The target was the flagellar protein FliT from Microvirga.

Target sequence: MTYLICLDALHAAYRDLEQARIERREAAHALATIRETLDQVLELAYQQQSFGPLTNLFDEEEAVLAGYEQSVAKVRELEGRWSAVSLALAYEKERTMAGQLPSSGAEGVIHLPWK

Starting nanobody, numbered sequentially like the target: QVQLVESGGGLVQPGGSLRLSCAASGFTFSSYDMNWYRQVPGQGLEWVTSIFDDGYTIYADSVKGRFTVSRDNPKSTVSLQMNSLKPEDTGVYYCMALLIGEDIYFHWGQGTQVTVSS

Backbone model:
């Protein structure tokens, strides 16, 4: 009962964290790419004394950075959720240690009921 | 037969270090996320850290910067380096192997005692 509800939360927390980590990695790559572009364009701008192309690139870098910061915050939120939902498996371990079932080490297979 | 065996616990003074190890057998270790939990007698289990199958790590706030988890997939071991130990780190430390797919598989070790005291 409670065990099954906690396992759904565990599965969701795991999947959501995995997706957010992917999105953070993509955002980090995009940020690195735009920053490398900015470095190259800055070098050319000083050589040619022409700074017009930089305006849009600085705006774009600011947007990419904001997206990256948002992705970092989302990962942190979901890591917290992962820590919170691990309690379901901790409750099963504690029940075994309290002697409700003979102990031989806590192990198991959990089949999600709607799959 | 699945087995997880923790080792490396002991008595240490505050500020000291210990390295815990968890040796695994009976399952495909590289596919599992590995986790450390701890328990003070009379209190519930507390999550300490996780290391995912791809090597990504996360830590409880209370141990960040002091503890480092690592895994050695060829040797089927996970380790927990614990530095700057405090009395509140005292407890029984358990490793737990977790595989989340269509089904959820999990295995707990038997634990190793860590005592941080003067």
């Amino acid at each position: 009962m409670t065990y099954l509800i906690c396992l759904d939360a565990l599965h969701a927390a795991y999947r959501d964290l995995e997706q957010a980590r992917i999105e953070r990695r993509e955002a980090a790559h995009a940020l690195a790419t735009i920053r490398e572009t900015l470095d190259q364009v800055l070098e050319l701008a000083y050589q040619q004394q022409s700074f017009g192309p930089l305006t849009n690139l600085f705006d774009e870098e600011e947007a990419v950075l904001a997206g990256y910061e948002q992705s970092v915050a989302k990962v942190r939120e979901l890591e917290g959720r992962w820590s919170a939902v691990s309690l379901a498996l901790a409750y099963e371990k504690e029940r075994t240690m309290a002697g409700q079932l003979p102990s031989s080490g806590a192990e198991g297979v959990i089949h999600l009921p709607w799959k | 037969q699945v087995q997880l065996v923790e080792s490396g616990g002991g008595l240490v003074q505050p500020g000291g270090s210990l390295r815990l190890s968890c040796a695994a057998s009976g399952f495909t270790f590289s596919s599992y996320d590995m986790n450390w939990y701890r328990q003070v007698p009379g209190q519930g289990l507390e999550w300490v850290t996780s290391i995912f199958d791809d090597g990504y790590t996360i830590y409880a706030d209370s141990v960040k910067g002091r503890f480092t988890v690592s895994r050695d997939n060829p040797k089927s071991t996970v380790s927990l380096q614990m530095n700057s130990l405090k009395p509140e780190d005292t407890g029984v430390y358990y490793c737990m192997a977790l595989l989340i797919g269509e089904d959820i598989y999990f295995h707990w070790g038997q634990g190793t005692q860590v005592t941080v005291s003067s």

All structures and outcomes described here were computed predictions, not measurements.

## Variant 1

Binder Phe52 in CDR2 was mutated to His, and Ile104 in CDR3 to Ala. Phe52 had packed against target Tyr14, Leu17 and Trp82; Ile104 had touched target Leu7 and Ile110, pairing backbones with the latter. The starting design was predicted to be by far the better binder and remained the current lead. The variant could not be placed confidently, perhaps because both mutations removed hydrophobic surface.

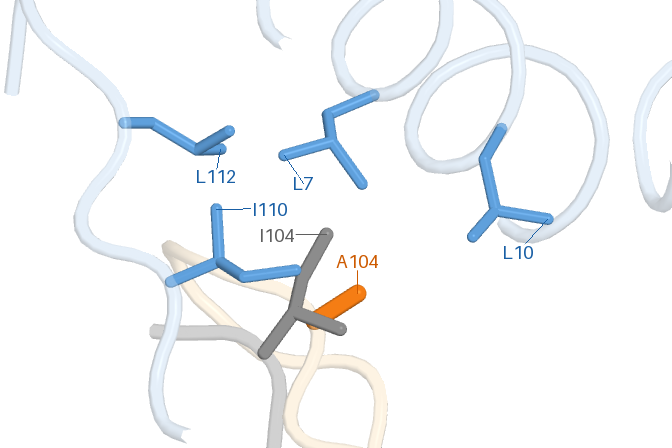
Ile104 to Ala, overlaid on the earlier pose near target Leu7 and Ile110, with the old side chain gray, the new orange and target residues blue. The close-ups each come from a single predicted structure, whose polar contacts are dashed; a bond that most other predictions lack is treated as absent in the text.

## Variant 2

In CDR3, Leu98 was changed to Phe, Glu102 to Asp and Asp103 to Asn. Leu98 had contacted target Trp82 and Leu89, Glu102 had grazed Leu112 and Lys115, and Asp103 had touched Val109 and hydrogen-bonded to His111. The mutations appeared to hurt predicted binding severely. No reliable pose emerged; crowding by the larger Phe98 was one possible cause.

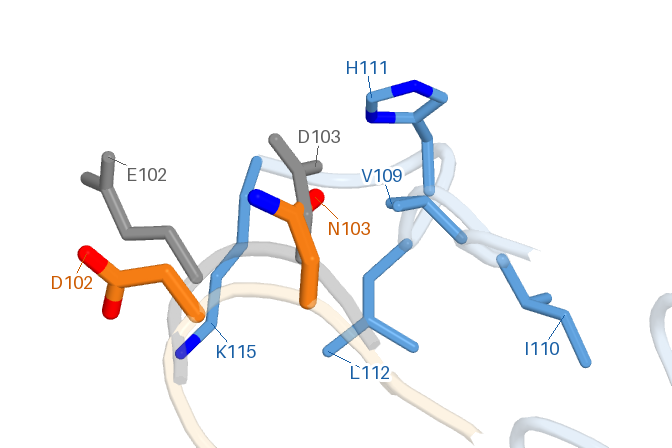
Asp103 to Asn and Glu102 to Asp near target Val109, His111 and Lys115.

## Variant 3

Ile58 to Ser altered a CDR2 residue lying against target Glu79 and Trp82, while Ile104 to Pro altered the backbone partner of target Ile110. The predicted result was far worse, with no dependable pose. Serine offers little hydrophobic surface and proline cannot donate a backbone hydrogen bond, so either might have contributed.

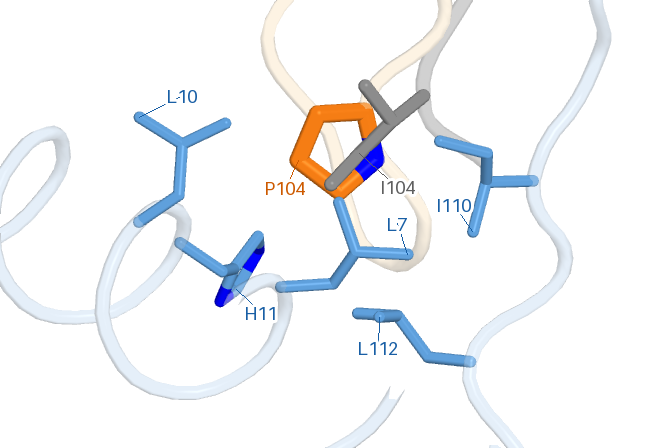
Ile104 to Pro, overlaid on the earlier pose near target Leu7 and Ile110.

## Variant 4

The CDR3 mutations were Leu99 to Tyr, Ile100 to Val and Tyr105 to Gln. Leu99 had lacked a stable contact, Ile100 had touched target His11, Tyr14 and Trp82, and Tyr105 had touched Val109. Together they boosted predicted binding, and the variant became the current lead.

Tyr99 made no lasting contact, Val100 retained only Tyr14, and Gln105 still met Val109. Binder Ile104 gained target Leu10, while binder Met96 and Phe106 lost some packing. The loop may have settled differently, but the contacts did not clearly explain the gain.

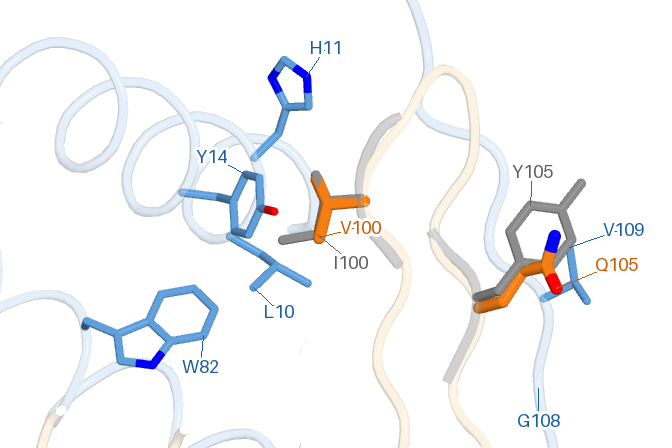
Ile100 to Val and Tyr105 to Gln near target Tyr14, Trp82 and Val109.

## Variant 5

Binder Phe52, then against target Tyr14 and Trp82, was changed to Trp, and Asp54, salt-bridged to target Arg21, to Gln. This variant was predicted to bind much less tightly than the current lead. Trp52 kept both contacts and added Leu17, but Gln54 merely brushed Glu18. The extra packing may not have compensated for the lost charge pair.

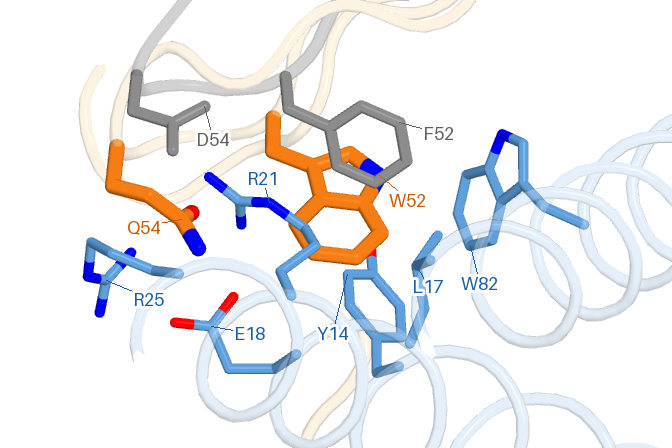
Phe52 to Trp and Asp54 to Gln near target Tyr14, Arg21 and Trp82.

## Variant 6

Ser31 to Glu changed a CDR1 residue without steady contacts. Ile104 to Ser changed one that touched target Leu10 and Leu112 and paired backbones with Ile110. The variant outperformed the current lead in the prediction and replaced it.

Ser104 exchanged those contacts for a hydrogen bond to target His11, Glu31 formed no stable contact, and binder Asp103 lost target Val109. A small hydroxyl side chain may have suited the polar His11, although its effect was not isolated.

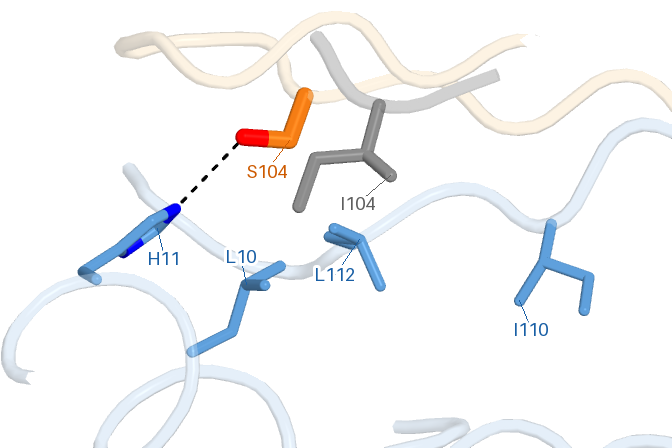
Ile104 to Ser near target Leu10, His11 and Ile110.

## Variant 7

Binder Tyr56 was mutated to Arg, Ile58 to Val and Ser104 to Pro. Tyr56 had packed on target Arg21 and hydrogen-bonded to Glu79, Ile58 had touched Glu79 and Trp82, and Ser104 had bonded to His11. Predicted binding suffered greatly, and placement was uncertain. Arg56 could have been repelled by target Arg21, and Pro104 had no hydroxyl to offer.

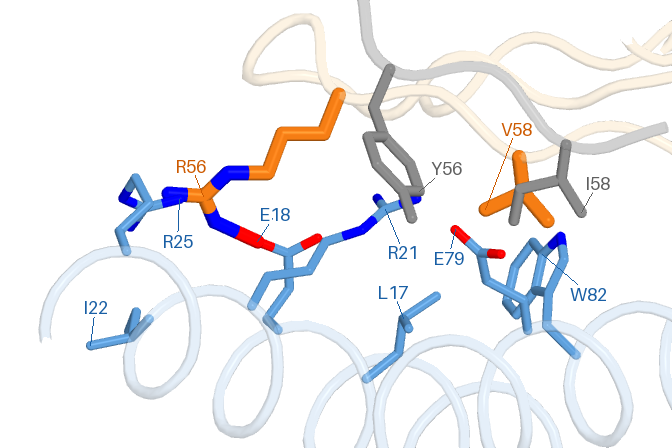
Tyr56 to Arg and Ile58 to Val near target Arg21, Glu79 and Trp82.

## Variant 8

Asp54 to Gln and Tyr56 to Val replaced the CDR2 partners of target Arg21 and Glu79, and His107 to Arg changed a CDR3 residue with no persistent contact. The computed outcome was far worse, without a trustworthy pose. Removing both the acid and the aromatic ring plausibly left target Arg21 unpartnered.

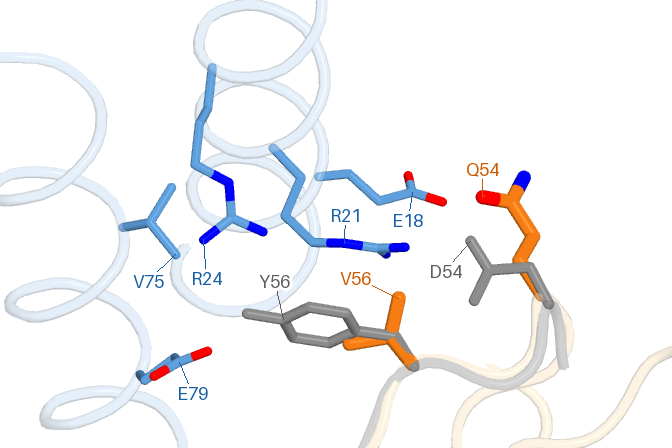
Tyr56 to Val and Asp54 to Gln, overlaid on the earlier pose near target Arg21 and Glu79.

## Variant 9

Binder Val100, packed against target Tyr14, was changed to Ser, and Glu102, which skimmed target Trp114, to Ile. The pair sharply impaired predicted binding, and no convincing complex was obtained. Serine may have been too small and polar to cover the tyrosine ring.

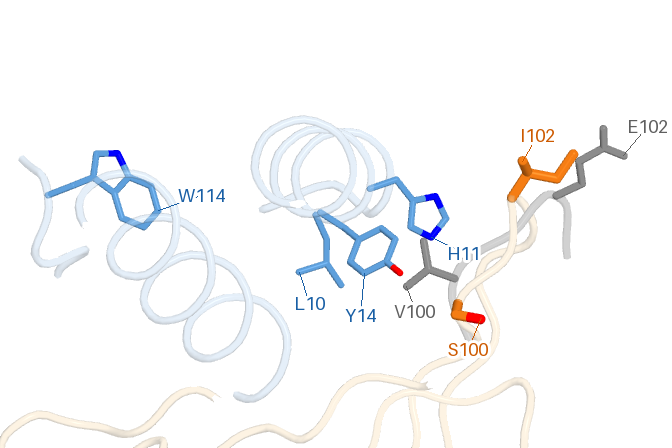
Val100 to Ser and Glu102 to Ile near target Tyr14 and Trp114.

## Variant 10

The mutations were Phe52 to Trp, Gly101 to Leu and Ser104 to Ile. Phe52 had rested on target Leu17 and Trp82, Gly101 had grazed His11 and Trp114, and Ser104 had bonded to His11. Binding was modelled as much weaker than that of the current lead.

The pose shifted. Trp52 added target Tyr14 and Glu18, Ile104 met Leu7 and Leu10, and Leu101 hardly touched His11. Binder Asp33 and Val100 lost their packing on Tyr14, suggesting that the added bulk displaced existing contacts.

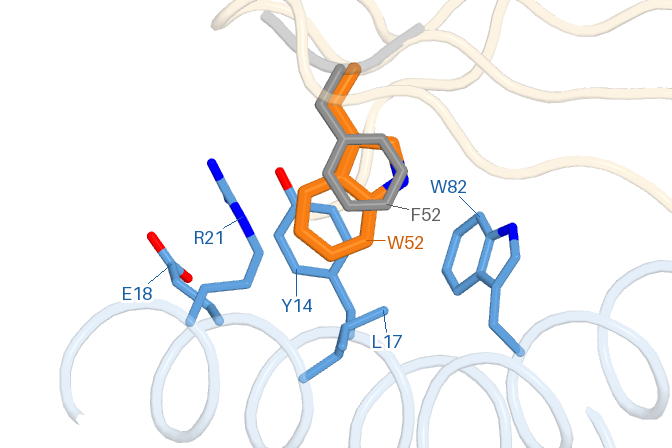
Phe52 to Trp near target Tyr14, Leu17, Glu18 and Trp82.

## Variant 11

In CDR2, Asp53, in marginal contact with target Tyr14, was mutated to Thr, and Asp54, the partner of target Arg21, to Trp. The current lead was predicted to remain much the better binder. The variant lacked a credible pose, possibly because tryptophan could not replace the salt bridge.

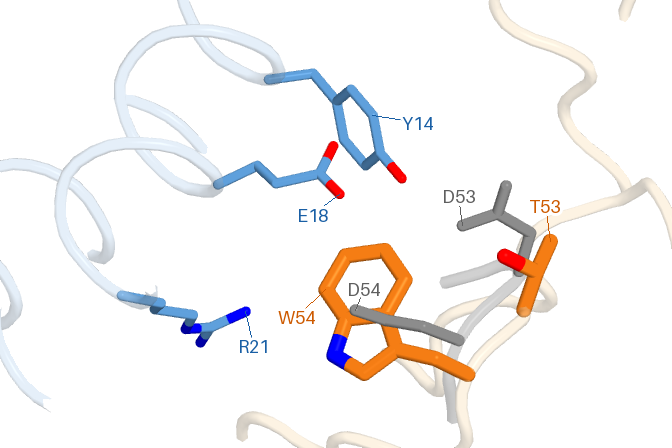
Asp54 to Trp and Asp53 to Thr near target Tyr14 and Arg21.

## Variant 12

Ser50 to Phe in CDR2 and Ser104 to Asp in CDR3 replaced serines hydrogen-bonded to target Trp82 and His11, respectively. The mutations seemed very damaging to predicted binding, and the complex was poorly defined. Phe50 could not keep a side-chain hydrogen bond and may have crowded Trp82; the share due to Asp104 was unknown.

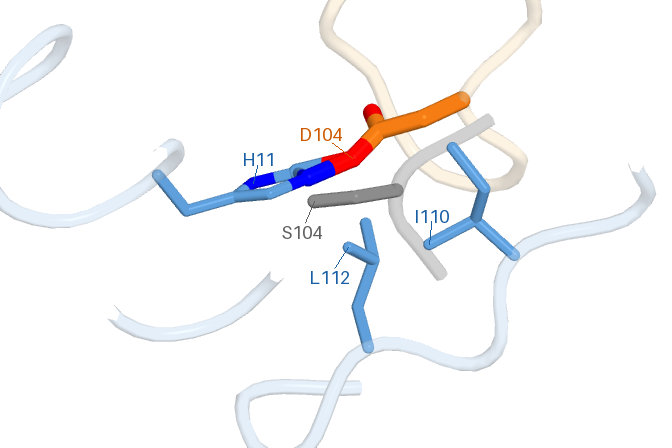
Ser104 to Asp near target His11, Ile110 and Leu112.

## Variant 13

Binder Phe52, against target Leu17 and Trp82, and Gly101, lightly touching target His11 and Trp114, were both changed to Tyr. The prediction was far worse and gave no secure placement. An added hydroxyl in a hydrophobic site, or a large ring in place of a flexible glycine, could have been responsible.

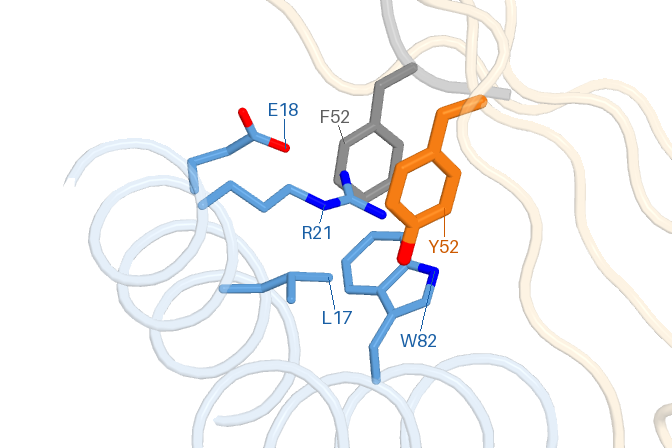
Phe52 to Tyr near target Leu17, Arg21 and Trp82.

## Variant 14

Ser50 to Phe, at the hydrogen bond to target Trp82, was combined with Val100 to Ile, beside target Tyr14. Predicted binding fell steeply, with no reliable pose. Because the starting design had accommodated Ile100, Phe50 was the likelier cause.

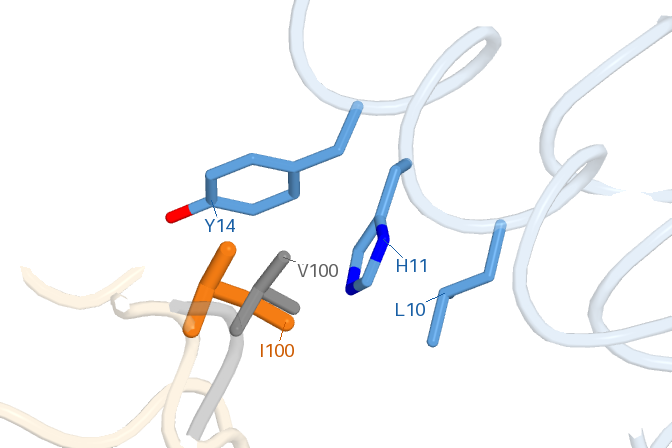
Val100 to Ile, overlaid on the earlier pose near target His11 and Tyr14.

## Variant 15

Phe52 to Trp and Asp54 to Gln were tested again, now in the Glu31 and Ser104 background, where Phe52 touched target Leu17 and Trp82 and Asp54 paired with Arg21. The variant was expected to bind far less tightly than the current lead. This time it could not be positioned confidently, and the missing charge was again a plausible cause.

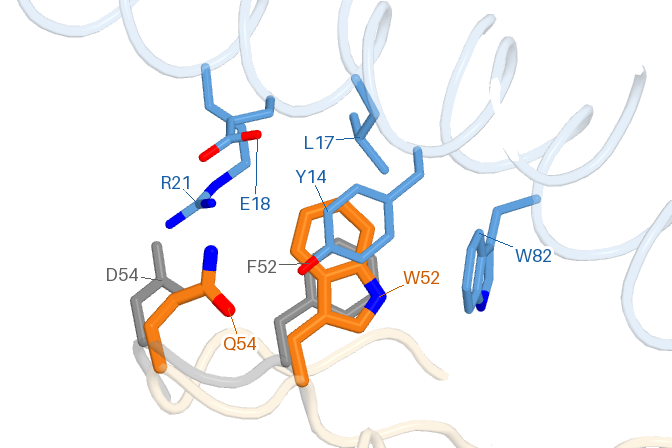
Phe52 to Trp and Asp54 to Gln near target Leu17, Arg21 and Trp82.

## Variant 16

Binder Ile58, against target Glu79 and Trp82, was shortened to Val, and Glu102, at the edge of target Trp114, was changed to Arg. The current lead kept a large predicted advantage.

Both new residues retained the same neighbors. Binder Asp33 lost its hydrogen bond to target Tyr14, and binder Phe106 traded target Leu89 for packing and a backbone bond with Gly108. These modest changes did not account for so large a drop.

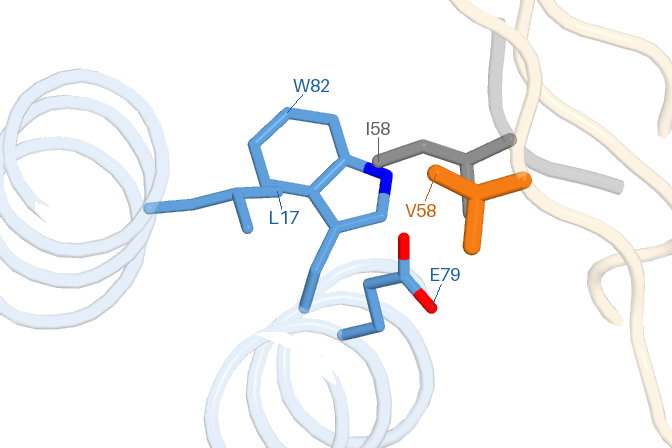
Ile58 to Val near target Leu17, Glu79 and Trp82.

## Variant 17

Tyr56 to Gln replaced the ring contacting target Arg21 and Glu79, and Ser104 to Leu replaced the hydroxyl bonded to target His11. The pair appeared to weaken predicted binding greatly, leaving the pose unresolved. Loss of either the aromatic packing or the serine's hydrogen bond could have mattered.

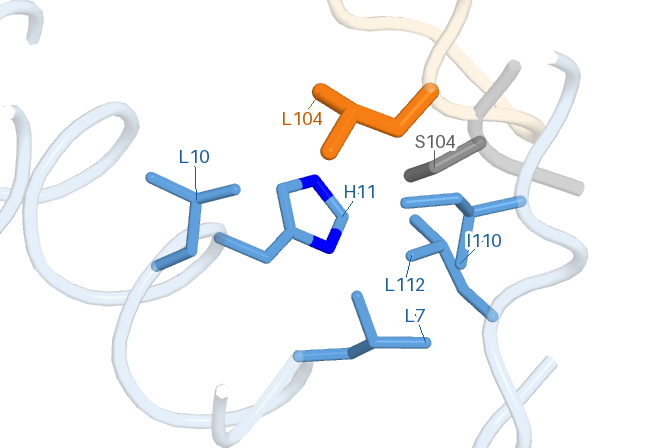
Ser104 to Leu near target Leu7, Leu10 and His11.

## Variant 18

Asp33 in CDR1 was mutated to Ala, and Phe106 in CDR3 to Val. Asp33 had packed on and hydrogen-bonded to target Tyr14, and Phe106 had contacted target Leu10, Leu89 and Leu112. The predicted result was better, and the variant became the current lead.

The pose shifted, leaving Ala33 without steady contacts and Val106 against target Leu7. Binder Asp53 now hydrogen-bonded to target Tyr14, and binder Ser104 to target Asp8. Framework Trp47 gained target Trp82, while binder Ile58 lost target Glu79. The smaller side chains may together have allowed a better seating.

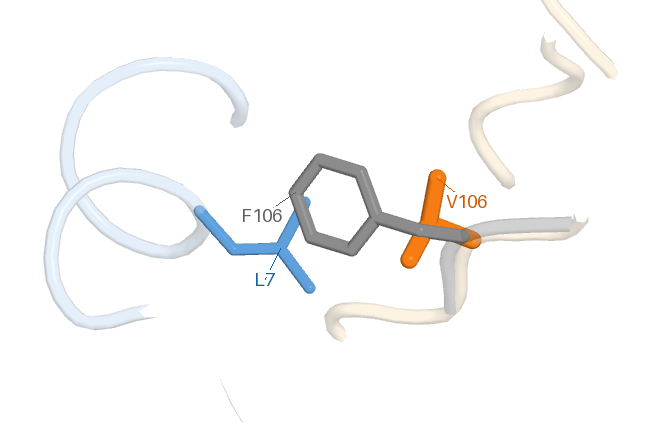
Phe106 to Val beside target Leu7, with the earlier binder overlaid on the new pose.

## Variant 19

Binder Phe52 was changed to Met, Tyr56 to Gln and Gly101 to Gln. Phe52 had touched target Tyr14, Leu17 and Trp82, Tyr56 had engaged Arg21 and Glu79, and the Gly101 backbone had hydrogen-bonded to His11 and Arg15. The mutations impaired predicted binding, and the current lead was retained.

Met52 lost target Leu17, Gln56 kept Arg21 but lost the Glu79 bond, and Gln101 only grazed His11. Binder Trp47 also left target Trp82. Gains elsewhere, including a backbone bond from binder Glu102 to target His11, apparently did not offset these losses.

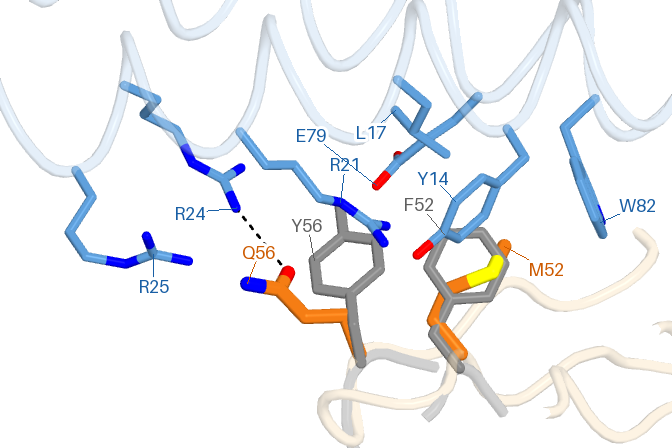
Phe52 to Met and Tyr56 to Gln near target Leu17, Arg21, Glu79 and Trp82.

## Final design and target preferences

Variant 18 was the best overall, with a confidently modelled interface and far better predicted binding than the start. It carried Ser31 to Glu, Asp33 to Ala, Leu99 to Tyr, Ile100 to Val, Ile104 to Ser, Tyr105 to Gln and Phe106 to Val.

Final sequence: QVQLVESGGGLVQPGGSLRLSCAASGFTFSEYAMNWYRQVPGQGLEWVTSIFDDGYTIYADSVKGRFTVSRDNPKSTVSLQMNSLKPEDTGVYYCMALYVGEDSQVHWGQGTQVTVSS

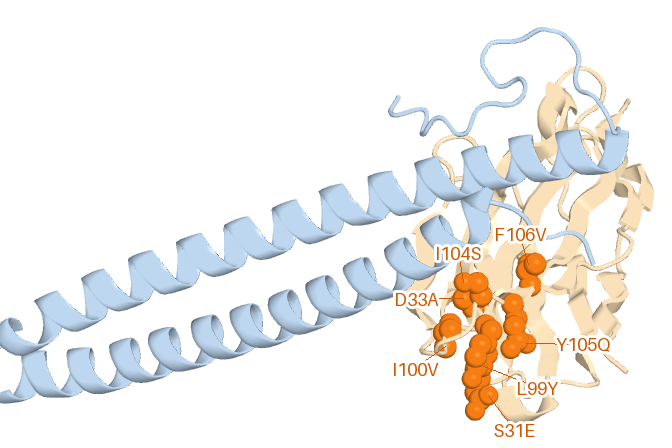
The final complex, with the target pale blue, the binder pale orange and side chains differing from the start as orange spheres.

The predictions favored keeping the CDR2 contacts with the target's helices: a small hydrogen-bonding Ser50 and hydrophobic Ile58 at target Trp82, the Phe52 ring against Tyr14, Leu17 and Trp82, acidic Asp54 at Arg21, and Tyr56 spanning Arg21 and Glu79. Binder Asp53 supplied a hydrogen bond to target Tyr14. Framework Tyr37, Leu45, Trp47 and Trp108 provided large aromatic or aliphatic surfaces along target Trp82 to Glu94.

In CDR3, they favored compact residues: hydrophobic Leu98 at target Leu10 and Trp82, Val100 at Tyr14 and Val106 at Leu7, with the Gly101 backbone bonding to His11 and Arg15 and the Ser104 hydroxyl to Asp8. Mutations were never tested singly, so these preferences remained inferences. The predictions disfavored variants that removed the charge at binder position 54, replaced Phe52 or Tyr56, shortened Ile58, added bulk at 50 or 101, or placed proline at 104.